Designing a minibinder against putative exosome component CSL4

The target is putative exosome component CSL4 from Trypanosomatidae, possibly a single domain of it.

Target sequence: MSVAVTGTRVSPGAVLCGDGSLDDVRAGGGCFVRRRRVVASRLGVVQWAADGGEVAVLQPPANSNSAAAAVGPRPGAVVLVRVARVGRVGAHGEIIAVDGGWCGGGFRGVVRLEDIRPFRPSKNQLTPPPPAAAFQAGDVIAAVVISQSDVRQYQLSTIPEECGVLEATITVNNKVTRLLHIPGRRDAMYNPEDNTVHHRWCPLIPLP

Starting binder: SREKYYKKIKKFIDKLYKEYKKNRKDYDKASGMLLFLLIFSGSYSKEISEIFEELIKEFNKKLIEDFDEDYKEFVKKVQ

All structures here are modeled, and the effects on binding are estimates that no experiment has tested.

Q: Binder residue L35 lies against the target's P12, F32, S41 and L80, and binder F52 against P206. What does L35F/F52Y do?

A: The predicted effect is strongly negative, so the starting sequence remains the working design. The binder shifts: F35 meets target P12, G13 and F32 but leaves S41 and L80, while Y52 only grazes P206. The larger side chains may fit poorly, though their effects cannot be separated.

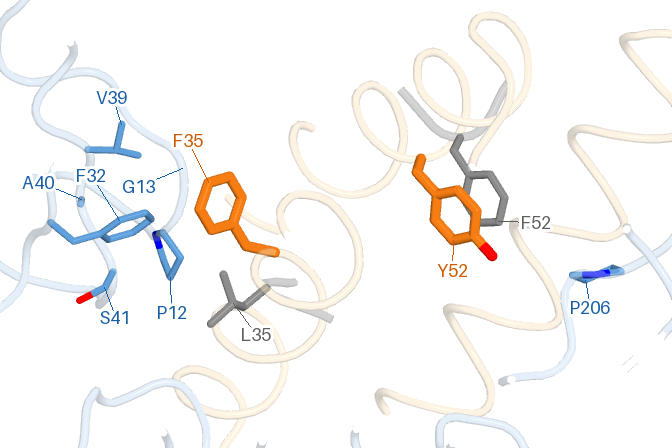
L35F/F52Y near target P12, F32 and P206, with old side chains gray, new ones orange and target residues blue. Here and below, any dashes link polar atoms that lie close in one sampled model; the text goes by what most predictions agree on, which may be fewer bonds.

Q: Beyond L35 in the binder's second helix, I39 touches target R34 and L166, and F40 touches L166, H181, P203, I205 and P206. Binder S41 has no steady partner. How does L35P/I39K/F40I/S41K fare?

A: This design is far less likely to bind, by the model, and is dropped. It cannot be placed reliably on the target. Proline probably disturbs the helix, and the lysines may bring charge too near a largely nonpolar surface.

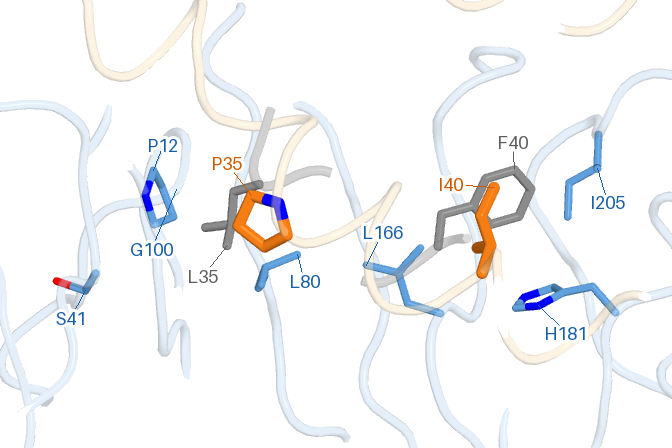
F40I and L35P with target P12, L80, L166 and H181.

Q: Binder F40 covers the target patch around L166, and D68, in the third helix, forms a salt bridge with target R9. What follows from F40N/D68L?

A: A much weaker binder is expected, and the working design stays. Again no dependable arrangement emerges. A polar amide likely suits the patch poorly, and leucine cannot pair with arginine's charge.

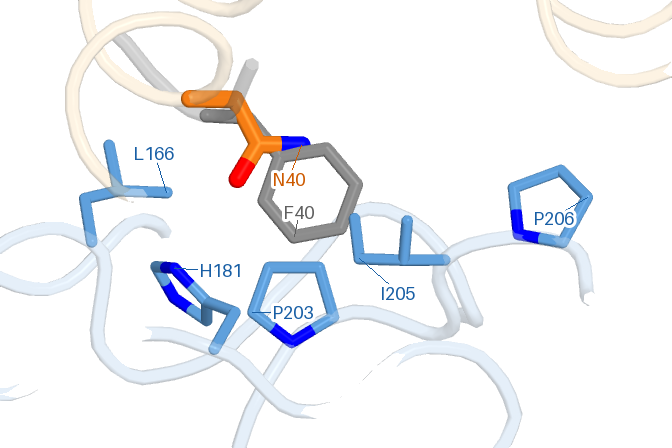
F40N with target L166, H181, P203, I205 and P206.

Q: K8, in the binder's first helix, rests on target L207 and P208, while F36, in the second, touches A142 and L166. What about K8F/F36Y?

A: The pair is predicted to be helpful and enters the working design. F8 sits against target P208. Y36 keeps the old ring's partners and adds E162, hydrogen bonding to its backbone. That bond plausibly contributes, although neither mutation is tested alone.

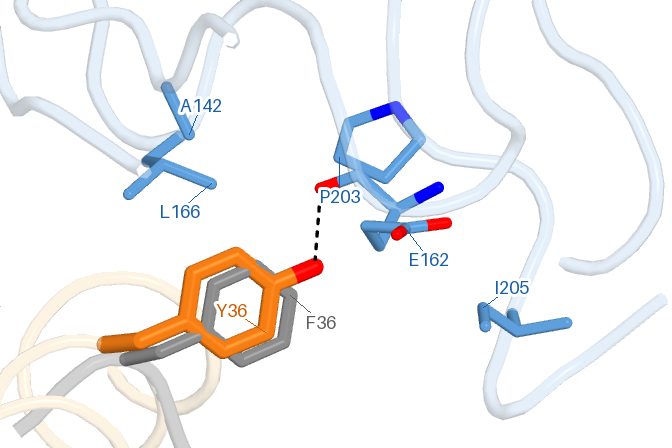
F36Y with target A142, E162 and L166.

Q: Binder L34 contacts target P12, and Y44, in the loop after the second helix, contacts H181 and L207. What is the effect of L34R/Y44L?

A: The predicted effect is negative, and neither mutation is kept. R34 still reaches target P12, and L44 meets H181 and I205, but the first helix loses contacts with I205, L207 and P208 while gaining P206. Charge beside P12 or the loss of the loop's ring could be responsible.

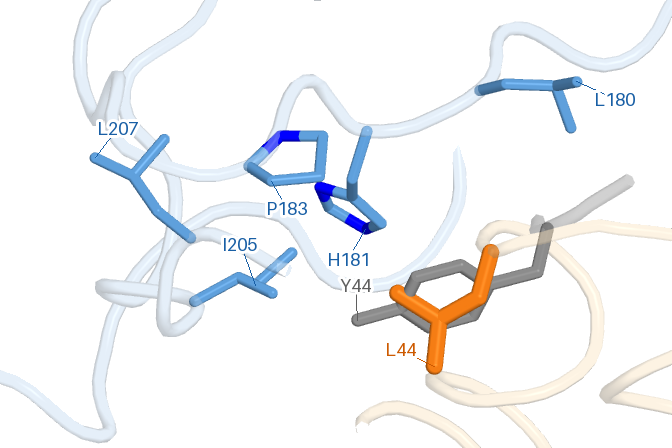
Y44L with target H181, I205 and L207.

Q: Binder F40 now touches target L166, H181, P203 and P206, and the backbone of binder G42 hydrogen bonds to R178. How does F40L/G42S compare?

A: It is expected to be a stronger binder and becomes the working design. L40 retains only target L166 and H181, while S42 hydrogen bonds to target R34. Leucine may supply enough nonpolar surface here, with serine adding a useful polar link.

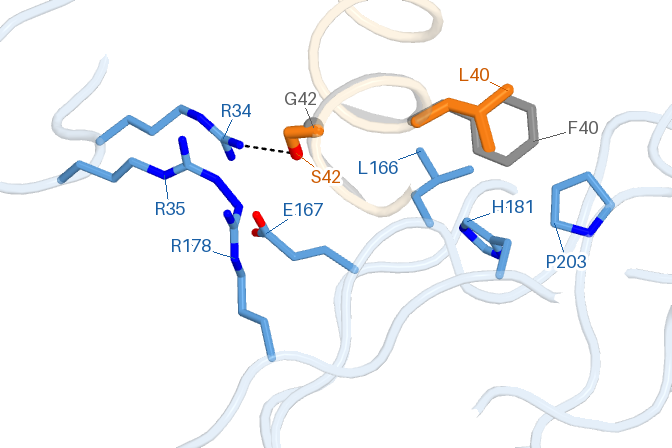
F40L/G42S with target R34, L166, R178 and H181.

Q: Binder F8 spans target P206, L207 and P208, L34 touches P12, L35 touches F32 and L80, and I48 brushes P183. What happens with F8L/L34N/L35F/I48V?

A: By the model, binding is less likely, so the design is set aside. L8 holds only target L207, N34 stays on P12, F35 adds P12, and V48 has no lasting contact. Binder S42 also loses its hydrogen bond. That loss, or the reduced coverage at position 8, may matter.

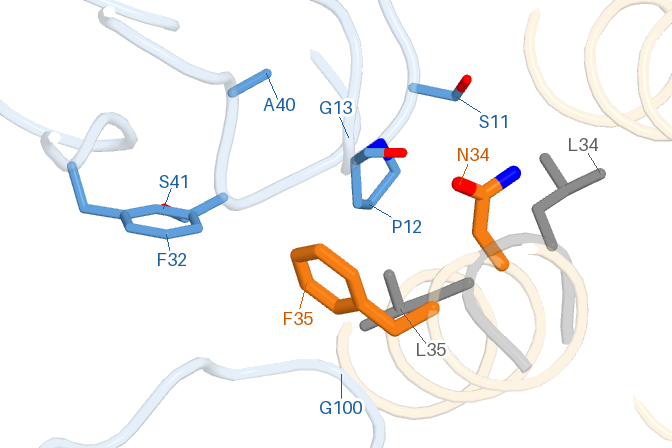
L35F and L34N with target P12, G13 and F32.

Q: In the binder's loops, K25 grazes target N63 and Y44 leans on H181. What does K25N/Y44S bring?

A: The change is predicted to be harmful and is discarded. N25 has no regular partner, and S44 only skims target L180 and I205. Together with the earlier Y44L design, this suggests that a large ring is useful at position 44.

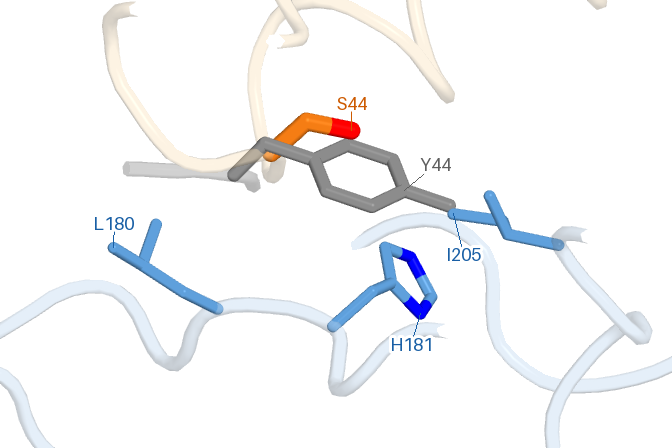
Y44S with target L180, H181 and I205.

Q: Binder K21 makes no steady contact, while K29 lightly touches target D99, L38 brushes G13, and S45 brushes L180 and Y190. How does K21E/K29L/L38Y/S45P turn out?

A: The predicted effect is positive, and all four mutations are carried forward. Y38 lies against target G13, R34 and V39, and P45 settles on L180 and Y190. E21 and L29 engage no more than their predecessors, so fuller packing by tyrosine and proline is the likelier explanation. Proline may also stiffen the loop.

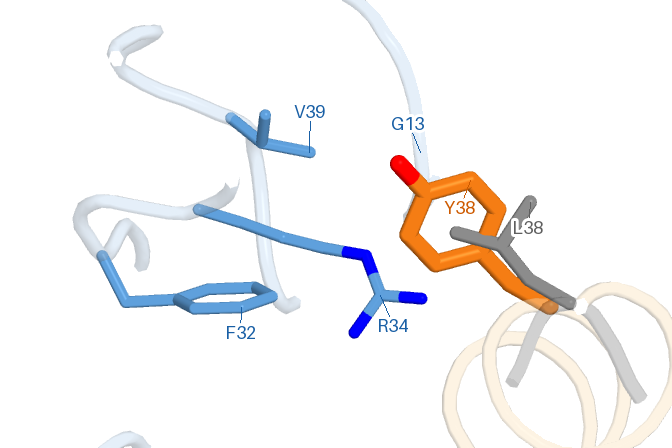
L38Y with target G13, F32, R34 and V39.

Q: Binder L40 touches target L166 and H181, and S42 hydrogen bonds to target R34. What comes of L40M/S42V?

A: Weaker binding is expected, and the working design stands. M40 trades target H181 for P203, while V42 makes only glancing contacts with R34, E167, R178 and L180. Valine has no hydroxyl for the hydrogen bond, which is probably part of the cost.

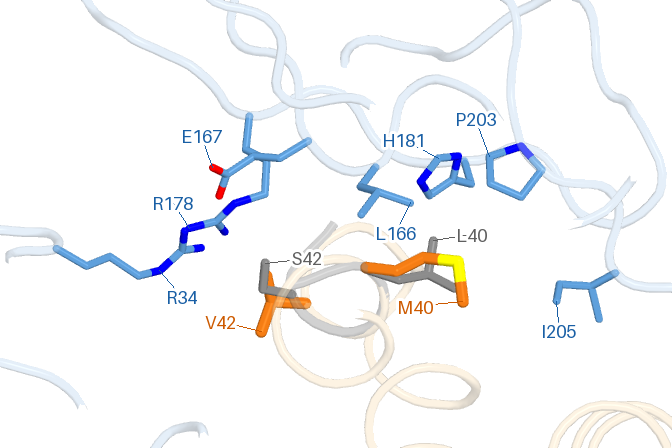
L40M/S42V with target R34, L166, H181 and P203.

Q: Neither L16 in the binder's first helix nor K57 in its third touches the target consistently. What does L16F/K57E do?

A: It is predicted to be harmless, with no clear gain, and is not adopted. F16 just reaches target E162 and E57 has no steady partner, so both probably lie too far out to matter much.

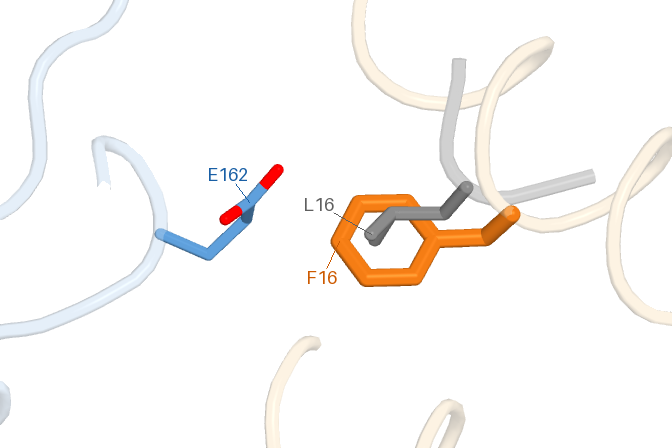
L16F with target E162.

Q: Binder K25 grazes target N63, L34 touches P12 and L43, F74 nestles among V45, L58, Q59, P60 and P61, and Q79 meets G7. What about K25A/L34Y/F74H/Q79N?

A: The model makes this design less likely to bind, and it is left behind. H74 keeps only target P60 and P61, Y34 meets S11 and P12, and A25 and N79 lack stable contacts. The smaller, more polar histidine may fill the site poorly, though the other mutations could contribute.

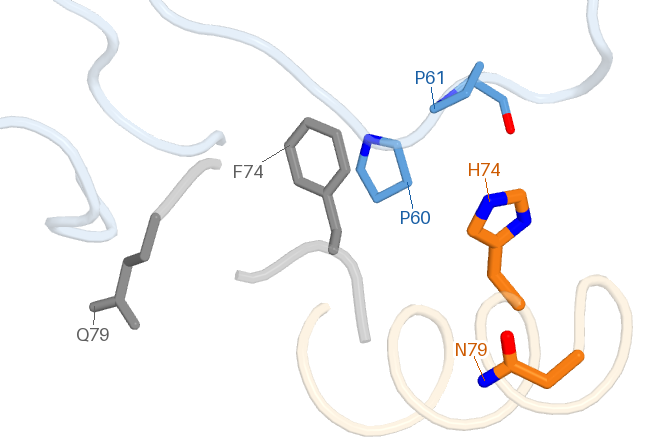
F74H and Q79N with target P60 and P61, the old binder overlaid on the new pose.

Q: Binder F52 now rests on target I205, and F74 on V45 and the stretch from L58 to P61. How does F52Y/F74Y fare?

A: The predicted effect is negative, so both phenylalanines stay. Y52 loses steady contact, and Y74, like histidine before it, holds only target P60 and P61. An added hydroxyl may be hard to accommodate at either nonpolar site.

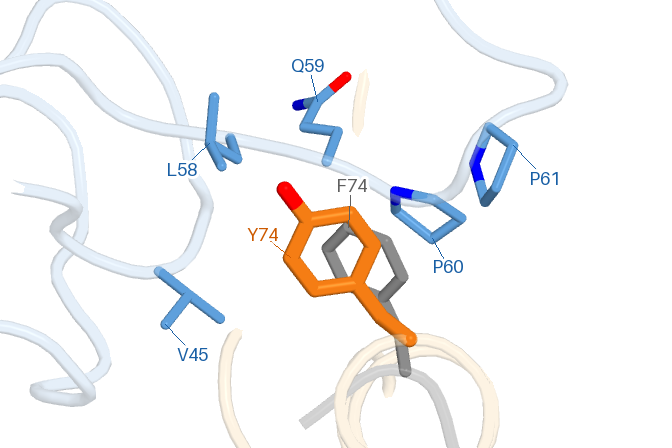
F74Y with target V45, L58, Q59, P60 and P61.

Q: Binder I9, L29 and A30 lightly touch target I205, D99 and L43 respectively, and I39 sits against L166. What results from I9M/L29M/A30F/I39V?

A: The set is predicted to be very harmful and is rejected. No trustworthy placement is found, so contacts cannot explain the result. Crowding from a large ring at position 30 is one possibility.

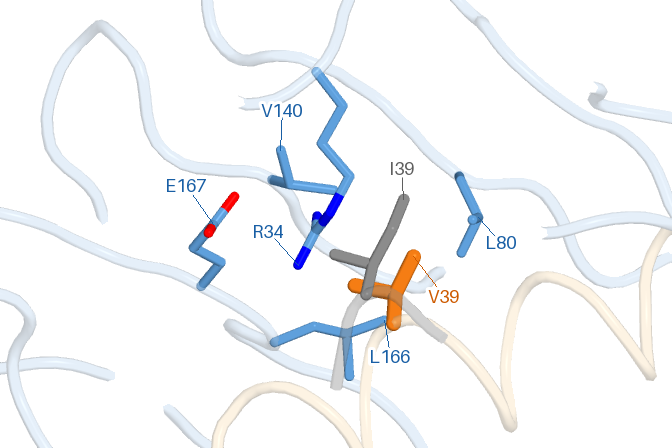
I39V with target R34, L80 and L166.

Q: Binder L16 and L63 both lack steady target partners. What is the effect of L16F/L63V?

A: The predicted effect is about neutral, and the working design is unchanged. F16 makes no consistent contact and V63 merely brushes target L43, suggesting that both positions are peripheral.

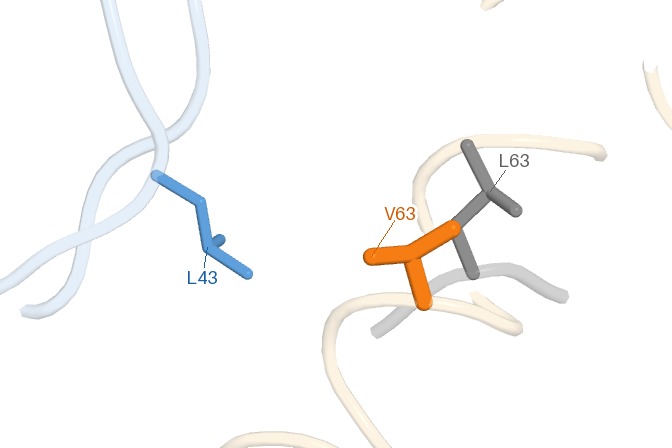
L63V with target L43.

The best design overall carries K8F/K21E/K29L/F36Y/L38Y/F40L/G42S/S45P. It is expected to be a much stronger binder than the start, and its interface is modeled with confidence.

Final sequence: SREKYYKFIKKFIDKLYKEYEKNRKDYDLASGMLLYLYILSSSYPKEISEIFEELIKEFNKKLIEDFDEDYKEFVKKVQ

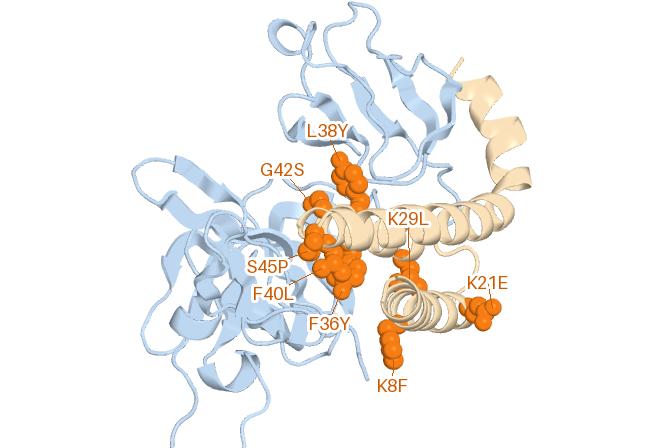
The final complex, with the target pale blue, the binder pale orange and side chains that differ from the start as orange spheres.

The predictions favor a largely nonpolar second helix with well-placed hydroxyls. Leucine suits binder position 35, against target P12, F32, S41 and L80, and position 40, against L166 and H181. Tyrosine at 36 bonds to the backbone of target E162, tyrosine at 38 covers G13, R34 and V39, and serine at 42 bonds to R34. Binder S31 and S43, never varied, add hydrogen bonds to the target's backbone.

Around this helix, the model prefers binder F8 on target P206 to P208, Y44 on H181, and P45 on L180 and Y190. In the third helix, F52 meets target I205, D68 pairs with R9, and Y71 and F74 cover the surface near V45 and P60.

The predictions argue against phenylalanine or proline at 35, asparagine at 40, valine at 42, smaller residues at 44, more polar rings at 52 and 74, and replacing L34 or I39. Because every design combines mutations, each of these single-position preferences is an inference.